Target, a bacterial YdhG-like domain-containing protein: MGDAHVTKPETQLASYFAKYEPALAKLGKALRAKLRARLPGLHEIVYVYENQGSLVISYSPTERGYEGVCGIALYPDRVQLFFGQGAQLSKSDPSKLLQGSGKTVRHVVLSSVADFERAEIEALLGAALKLAKLRPDSGAKGAVIVKADEQKKRAQKQRAGRAAKPKR

Starting design, an 87-residue minibinder: MDLLTEEFIEAAYEFVRDRMPEYPRLAELVKEFLEAKRAGASREELREIAEQVLEEMPLPLADDEENGDMISELYIRLFAFVKSPEQ

Co-folded model of the target and the binder:
């Protein structure tokens, strides 16, 4: 796998989107475009969780998805906008859009691009950026970083390379 | 102020192993952190394993309300550890 072909991260991401029902994939791609425009300079950190059937894009100032401000997650039946520190956003959520009961993460299920464009969503995005002390920078370049492929490569190398000797 | 005590990490390992069997690599990584800590691994070695745990943690924190308490606490403590100044 890893030594046969190297694909660009966009091609890999497109193949992940293609696994979802067409209308859901179309919505996910449209929301991605909106988030890229709203969060210039942040990296898109891509994970695939096969046991949940999910595709996750975290928008992060670093190459680590767990340092992300927010993201989108596609599941077999829905698309979510999630906030990694969403539990701290309640003061910016008077309409009670945020769902979830964990200690930190919250989400909003989005059924359309129009849902994303509501002022209440923009208020949450602004609050999340303020909490992270980030100002999006249109002069900075964000990358698409696919972690699922890196995780597969490391797992395969670990299995194959446990008996490997260091050269000296 | 070491919030990643061996007792806590062992409890987290057992929780992931027993209650989240669909995440075997997560369980392996938490166990790896525990074993490294018991063996006196350096802070940098522990940080590298902690980062892998954080990367392996599924967004079930966003959608899996039934696993929230232990997984959220593990996340919080690991994140604080990874972000702490080196010593």
């Amino acid at each position: 796998m890893g030594d046969a072909h190297v694909t660009k991260p966009e091609t890999q991401l497109a193949s992940y989107f293609a696994k979802y029902e067409p209308a859901l994939a179309k919505l996910g791609k449209a929301l991605r475009a909106k988030l890229r425009a709203r969060l210039p300079g942040l990296h898109e950190i891509v994970y695939v969780y096969e046991n949940q059937g999910s595709l996750v894009i975290s928008y992060s100032p670093t190459e680590r998805g767990y340092e992300g401000v927010c993201g989108i997650a596609l599941y077999p039946d829905r698309v979510q906008l999630f906030f990694g520190q969403g539990a701290q956003l309640s003061k910016s959520d008077p309409s009670k859009l945020l769902q979830g009961s964990g200690k930190t993460v919250r989400h909003v299920v989005l059924s359309s691009v129009a849902d994303f464009e509501r002022a209440e969503i923009e208020a949450l995005l602004g609050a999340a950026l303020k909490l992270a002390k980030l100002r999006p920078d249109s002069g900075a370049k964000g990358a698409v970083i696919v972690k699922a492929d890196e995780q597969k490569k490391r797992a395969q190398k670990q299995r194959a390379g446990r008996a490997a000797k260091p050269k000296r | 102020m070491d919030l990643l005590t061996e007792e806590f990490i062992e409890a987290a390992y057992e929780f992931v192993r027993d209650r989240m069997p669909e995440y075997p690599r997560l369980a392996e990584l938490v166990k790896e952190f525990l074993e490294a800590k018991r063996a006196g691994a350096s802070r940098e070695e522990l940080r590298e394993i902690a980062e892998q745990v954080l990367e392996e943690m599924p967004l079930p924190l966003a959608d899996d309300e039934e696993n929230g308490d232990m997984i959220s606490e593990l996340y919080i403590r690991l994140f604080a550890f990874v972000k702490s100044p080196e010593q």

The site on the target spans strands bearing Tyr47, Tyr49, Val56, Tyr75 and Phe82. One loop contributes Gly65, Tyr66 and Glu67, another runs from Gly100 to Val105, and helical segments add polar residues such as Asn51, Gln52 and Lys147. All structures and binding outcomes described here are computational predictions, and none has been measured.

Round 1 applies K83L to the binder's fourth helix. The starting design cannot be placed reliably on the target, so Lys83 has no assignable partners. The variant is expected to be a weaker binder and is dropped. It too lacks a dependable pose, leaving the loss unexplained.

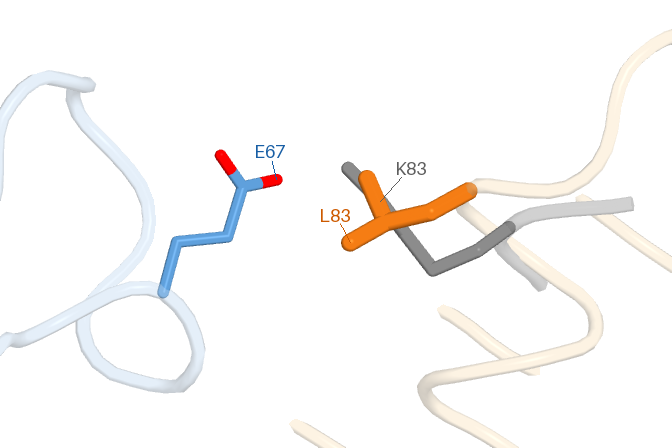
K83L beside target Glu67, with the old side chain in gray, the new one in orange and the target's residues in blue. The close-ups each come from a single predicted structure, whose polar contacts are dashed; the description keeps to bonds found in a majority of the models.

Round 2 makes E22Q, removing the charge from a binder loop residue whose contacts are likewise unknown. Predicted binding stays about the same. The placement remains uncertain, and the edit is not kept.

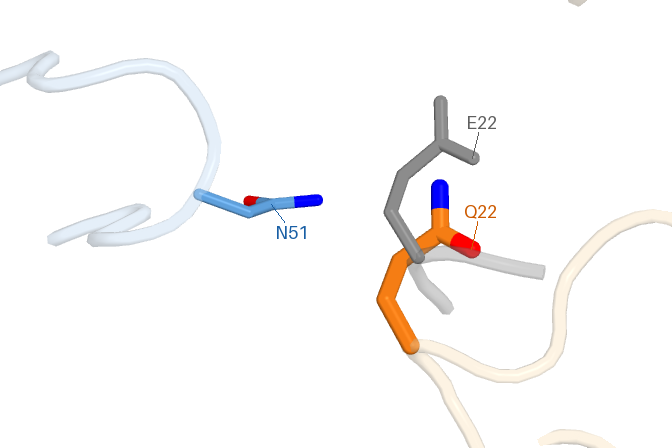
E22Q with target Asn51.

In round 3, P58K puts lysine in the binder's third helix, replacing a proline with no established contacts. A weaker binder is expected, so proline stays. No trustworthy pose emerges to show why.

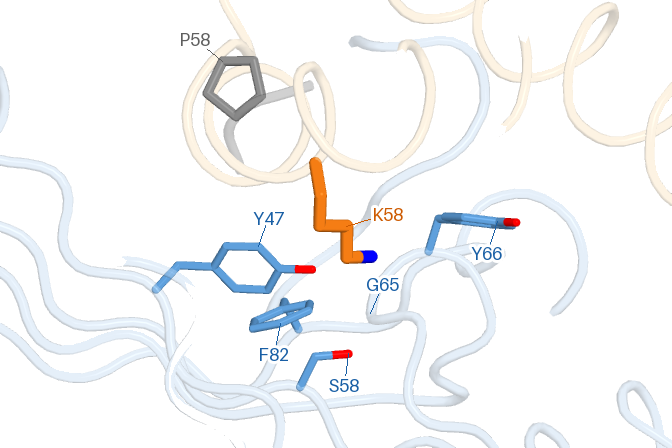
P58K, with the old binder laid onto the new pose, among target Tyr47, Ser58, Gly65, Tyr66 and Phe82.

Round 4 tries F79V in the fourth helix, trading an aromatic ring of undetermined contacts for a small branched group. The variant is expected to be neither stronger nor weaker as a binder. Its docking is still unresolved, and Phe79 is retained.

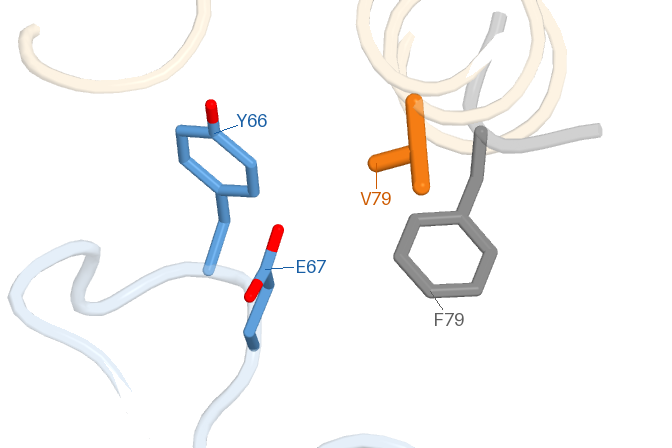
F79V with target Tyr66 and Glu67.

Round 5 introduces an acid into the third helix through L59D, where the leucine's partners are undefined. This design is expected to be a weaker binder and is discarded. Losing a hydrophobic side chain may be the cost, though there is no reliable geometry to confirm it.

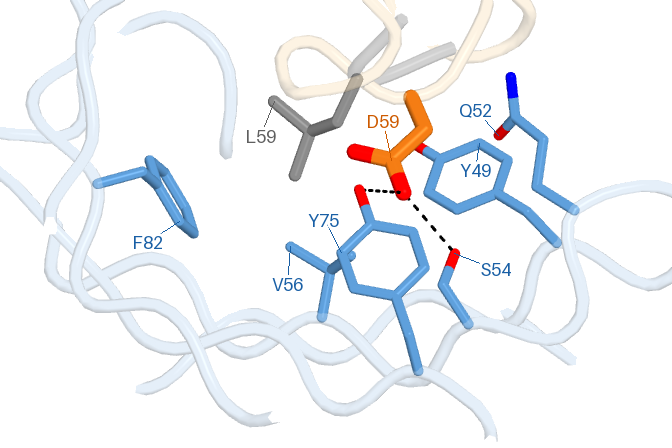
L59D among target Tyr49, Gln52, Ser54, Val56, Tyr75 and Phe82.

In round 6, E73D shortens an acid in the fourth helix that has no assigned partner. Expected binding is essentially unchanged. Asp73 forms a modelled salt bridge with target Lys103, but the starting design remains the running best.

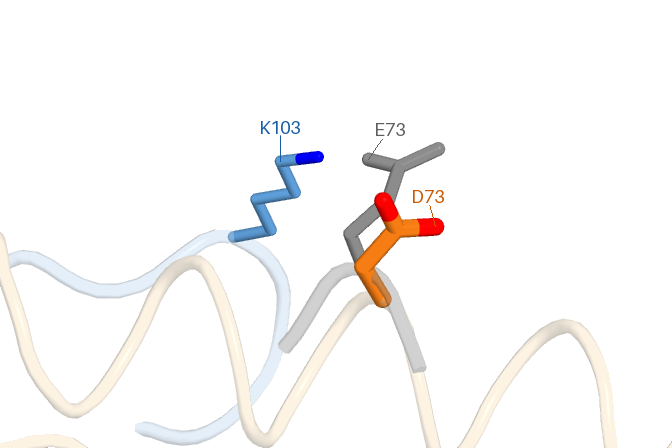
E73D with target Lys103.

Round 7 makes E56A in the third helix, again at a residue whose contacts cannot be read. The result is expected to be a stronger binder and becomes the running best. The complex now has a defined pose, yet Ala56 makes no consistent contact with the target, so its contacts do not explain the gain. Alanine may favor the local helix, or the change may remove an awkward charge.

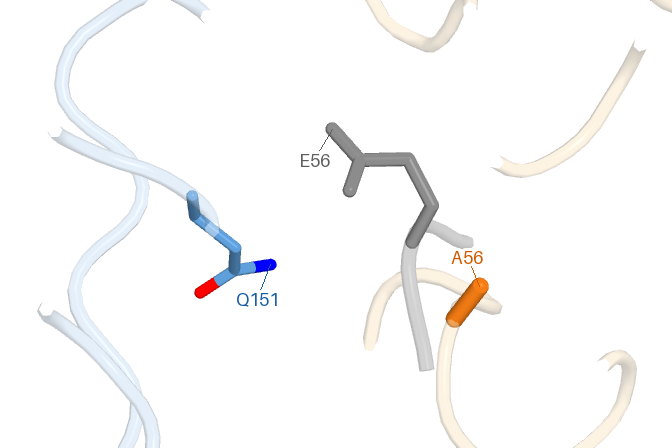
E56A with target Gln151.

Round 8 tests S72Q in the fourth helix, where Ser72 rests against target Lys103. Predicted binding holds level, and serine stays. Gln72 touches target Gly102 as well as Lys103 and hydrogen-bonds to the latter's backbone. The cost of ordering a longer polar side chain may offset these additions.

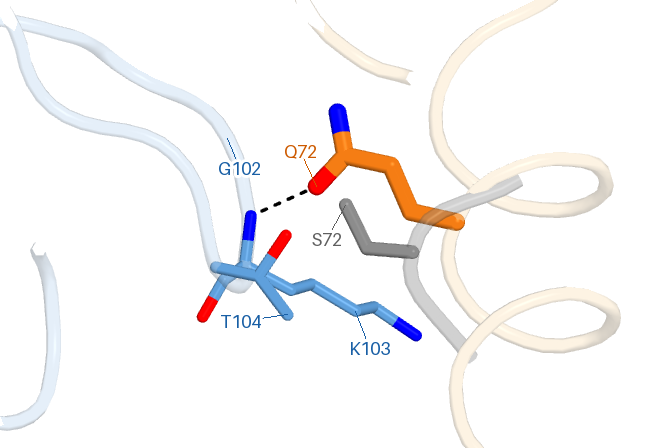
S72Q beside target Gly102, Lys103 and Thr104.

Round 9 applies P58I to a third-helix proline that now lies against target Tyr49. The variant is expected to be a much stronger binder, and the running best becomes E56A+P58I. The binder shifts on the target, with Ile58 nestling among Tyr47, Gly65, Tyr66 and Phe82 while its backbone hydrogen-bonds to Tyr49.

Elsewhere, binder Glu22 exchanges its hydrogen bond to target Asn51 for backbone-mediated bonds to Asn51 and Gln52, and binder Tyr23 meets Gln52. Binder Leu59 and Tyr75 lose contact with target Tyr47 and Tyr66, respectively. A branched hydrocarbon probably suits this aromatic patch better than proline or charged lysine, although the wider rearrangement may also contribute.

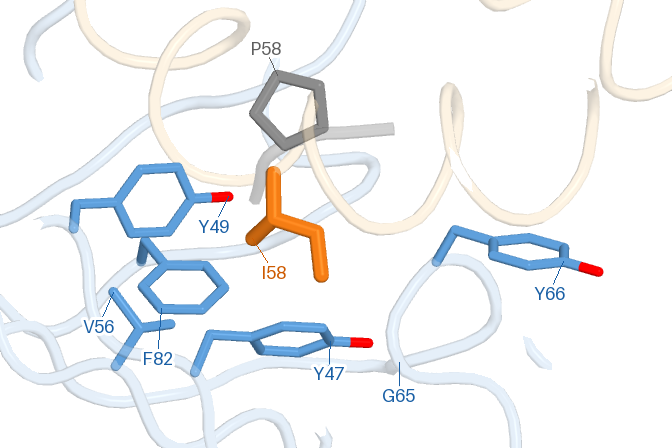
P58I among target Tyr47, Tyr49, Val56, Gly65, Tyr66 and Phe82.

In round 10, D63L replaces a third-helix aspartate that hydrogen-bonds to target Tyr75. The expectation is a weaker binder, so Asp63 is kept. Leu63 still touches the tyrosine but has no polar side-chain atoms, suggesting that nonpolar contact cannot make up for the lost bond.

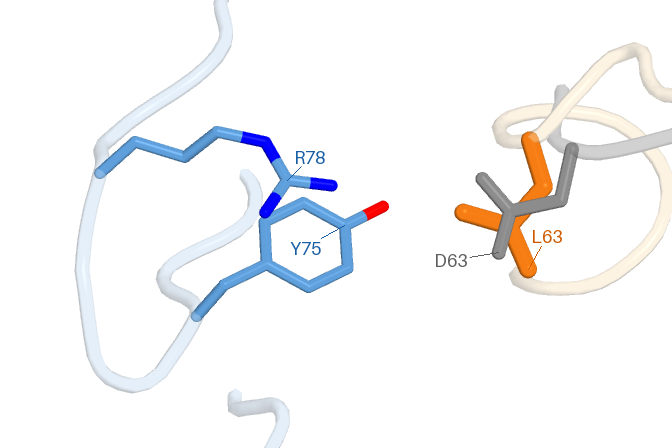
D63L with target Tyr75 and Arg78.

Round 11 makes I58M, altering the side chain seated against target Tyr47, Gly65, Tyr66 and Phe82. The variant is expected to bind about as well as the running best, which keeps isoleucine. Met58 preserves the backbone bond to Tyr49 and most of the packing but loses Phe82, while binder Arg25 parts from target Gln151. In this setting a flexible hydrophobic side chain appears to be an adequate substitute.

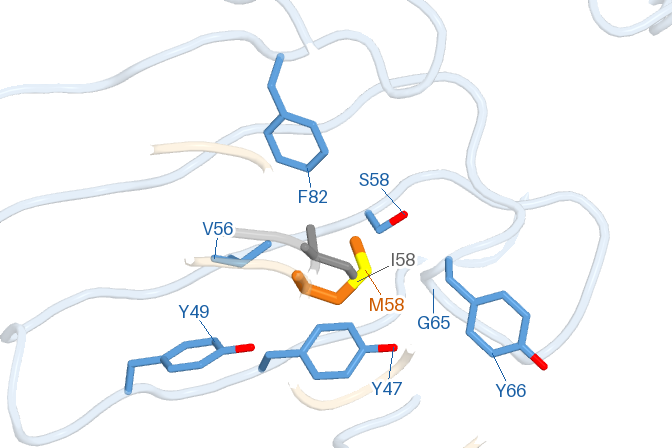
I58M among target Tyr47, Tyr49, Val56, Ser58, Gly65, Tyr66 and Phe82.

Round 12 reverses a charge in the third helix with E55K. Glu55 forms a salt bridge with target Lys147, hydrogen-bonds to Tyr47, lies against both and against Tyr66, and bonds through its backbone to Tyr49. A much weaker binder is expected, and the edit is rejected. The complex no longer has a dependable pose, plausibly because lysine cannot accept the hydrogen bond and brings a positive charge toward Lys147.

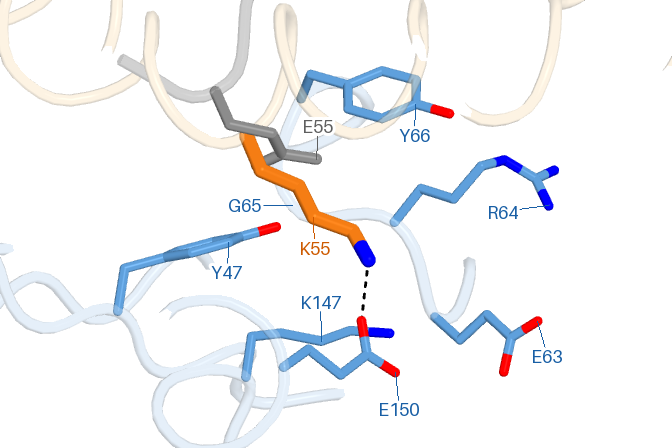
E55K among target Tyr47, Glu63, Arg64, Gly65, Tyr66, Lys147 and Glu150.

Round 13 places D64Q in the loop after the third helix, where Asp64 only grazes target Ser101. This design is expected to be a much stronger binder, and the edit joins the running best. Gln64 engages Ser101 through its main chain, including a backbone-to-backbone hydrogen bond, and the backbones of binder Glu66, Asn67 and Gly68 also gain bonds to that serine. The side chain's role therefore seems indirect: removing a charge from this acidic stretch may let the loop settle around Ser101.

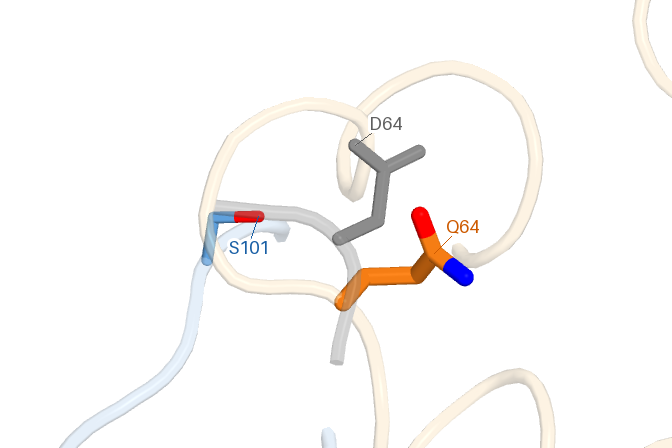
D64Q with target Ser101.

In round 14, D63E lengthens binder Asp63, which both hydrogen-bonds to and leans on target Tyr75. The variant is expected to be a far weaker binder and is set aside. Glu63 keeps the hydrogen bond but not the packing. Binder Ala62 loses its contact with target Phe82 and its backbone bond to His107, and binder Glu66 releases Ser101. New bonds from binder Glu51 to target Tyr66 and from binder Glu55 to the Gly65 backbone evidently do not compensate. The extra methylene probably displaces the neighboring backbone.

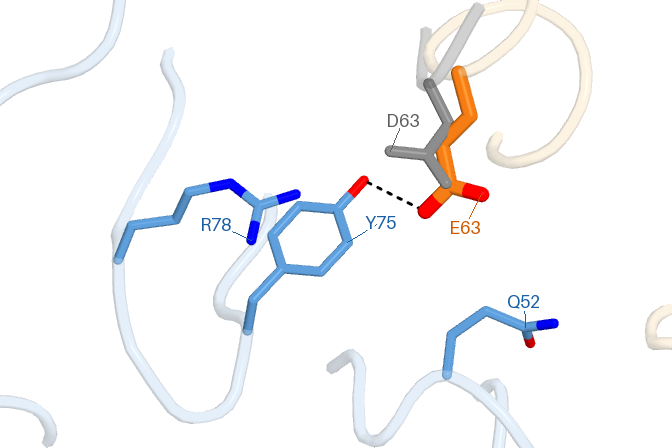
D63E with target Gln52, Tyr75 and Arg78.

Round 15 applies I58M to the design that now carries Gln64, with Ile58 still against target Tyr47, Gly65, Tyr66 and Phe82. Here a much weaker binder is expected, and isoleucine stays. Met58 keeps all those partners and the backbone bond to Tyr49, and binder Glu55 gains packing with target Lys147. However, binder Leu59 leaves target Val56, and binder Ala62 again loses Phe82 and His107. The contrast with round 11 suggests that, with the loop attached to Ser101, the helix has less freedom to accommodate a different shape.

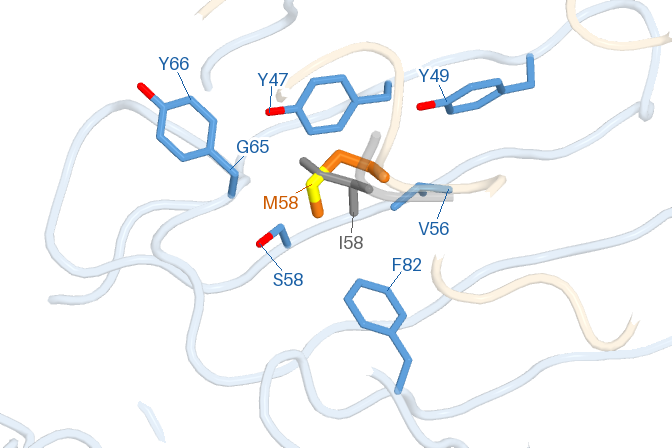
I58M with target Tyr47, Tyr49, Val56, Ser58, Gly65, Tyr66 and Phe82.

The best design overall, E56A+P58I+D64Q, has a confidently predicted interface and is expected to be a much stronger binder than the start: MDLLTEEFIEAAYEFVRDRMPEYPRLAELVKEFLEAKRAGASREELREIAEQVLEAMILPLADQEENGDMISELYIRLFAFVKSPEQ

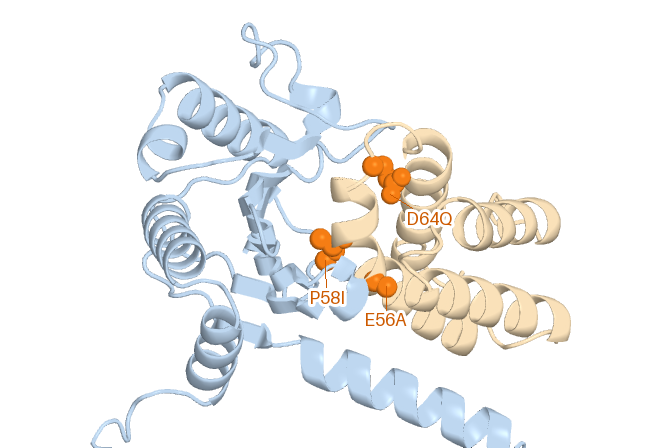
The whole final complex, with the target in pale blue, the binder in pale orange and side chains that differ from the start as orange spheres.

For this target, the predictions favor a third helix that lays hydrophobic side chains across the aromatic surface. Binder position 58 does best with isoleucine, against target Tyr47, Tyr66 and Phe82, while Leu59 covers target Tyr49, Val56 and Tyr75. Acids flank this core, with Glu55 pairing with target Lys147 and Tyr47, and the short Asp63 bonding to target Tyr75. Neutral residues are favored over the original acids at positions 56 and 64, where alanine and glutamine bond through their backbones to target Tyr49 and Ser101 in the final model.

The fourth helix extends the modelled interface, with Ser72 and Glu73 at target Lys103, Phe79 against target Tyr66, and Lys83 paired with target Glu67. Edits at positions 72, 73 and 79 make little predicted difference, though the latter two are tested only in the starting design. The predictions argue against charge at 58 or 59, lysine at 55, leucine at 83, and a longer acid or a nonpolar residue at 63. They also disfavor methionine at 58 once Gln64 is present, so a substitution tolerated in one design needs checking again in the next.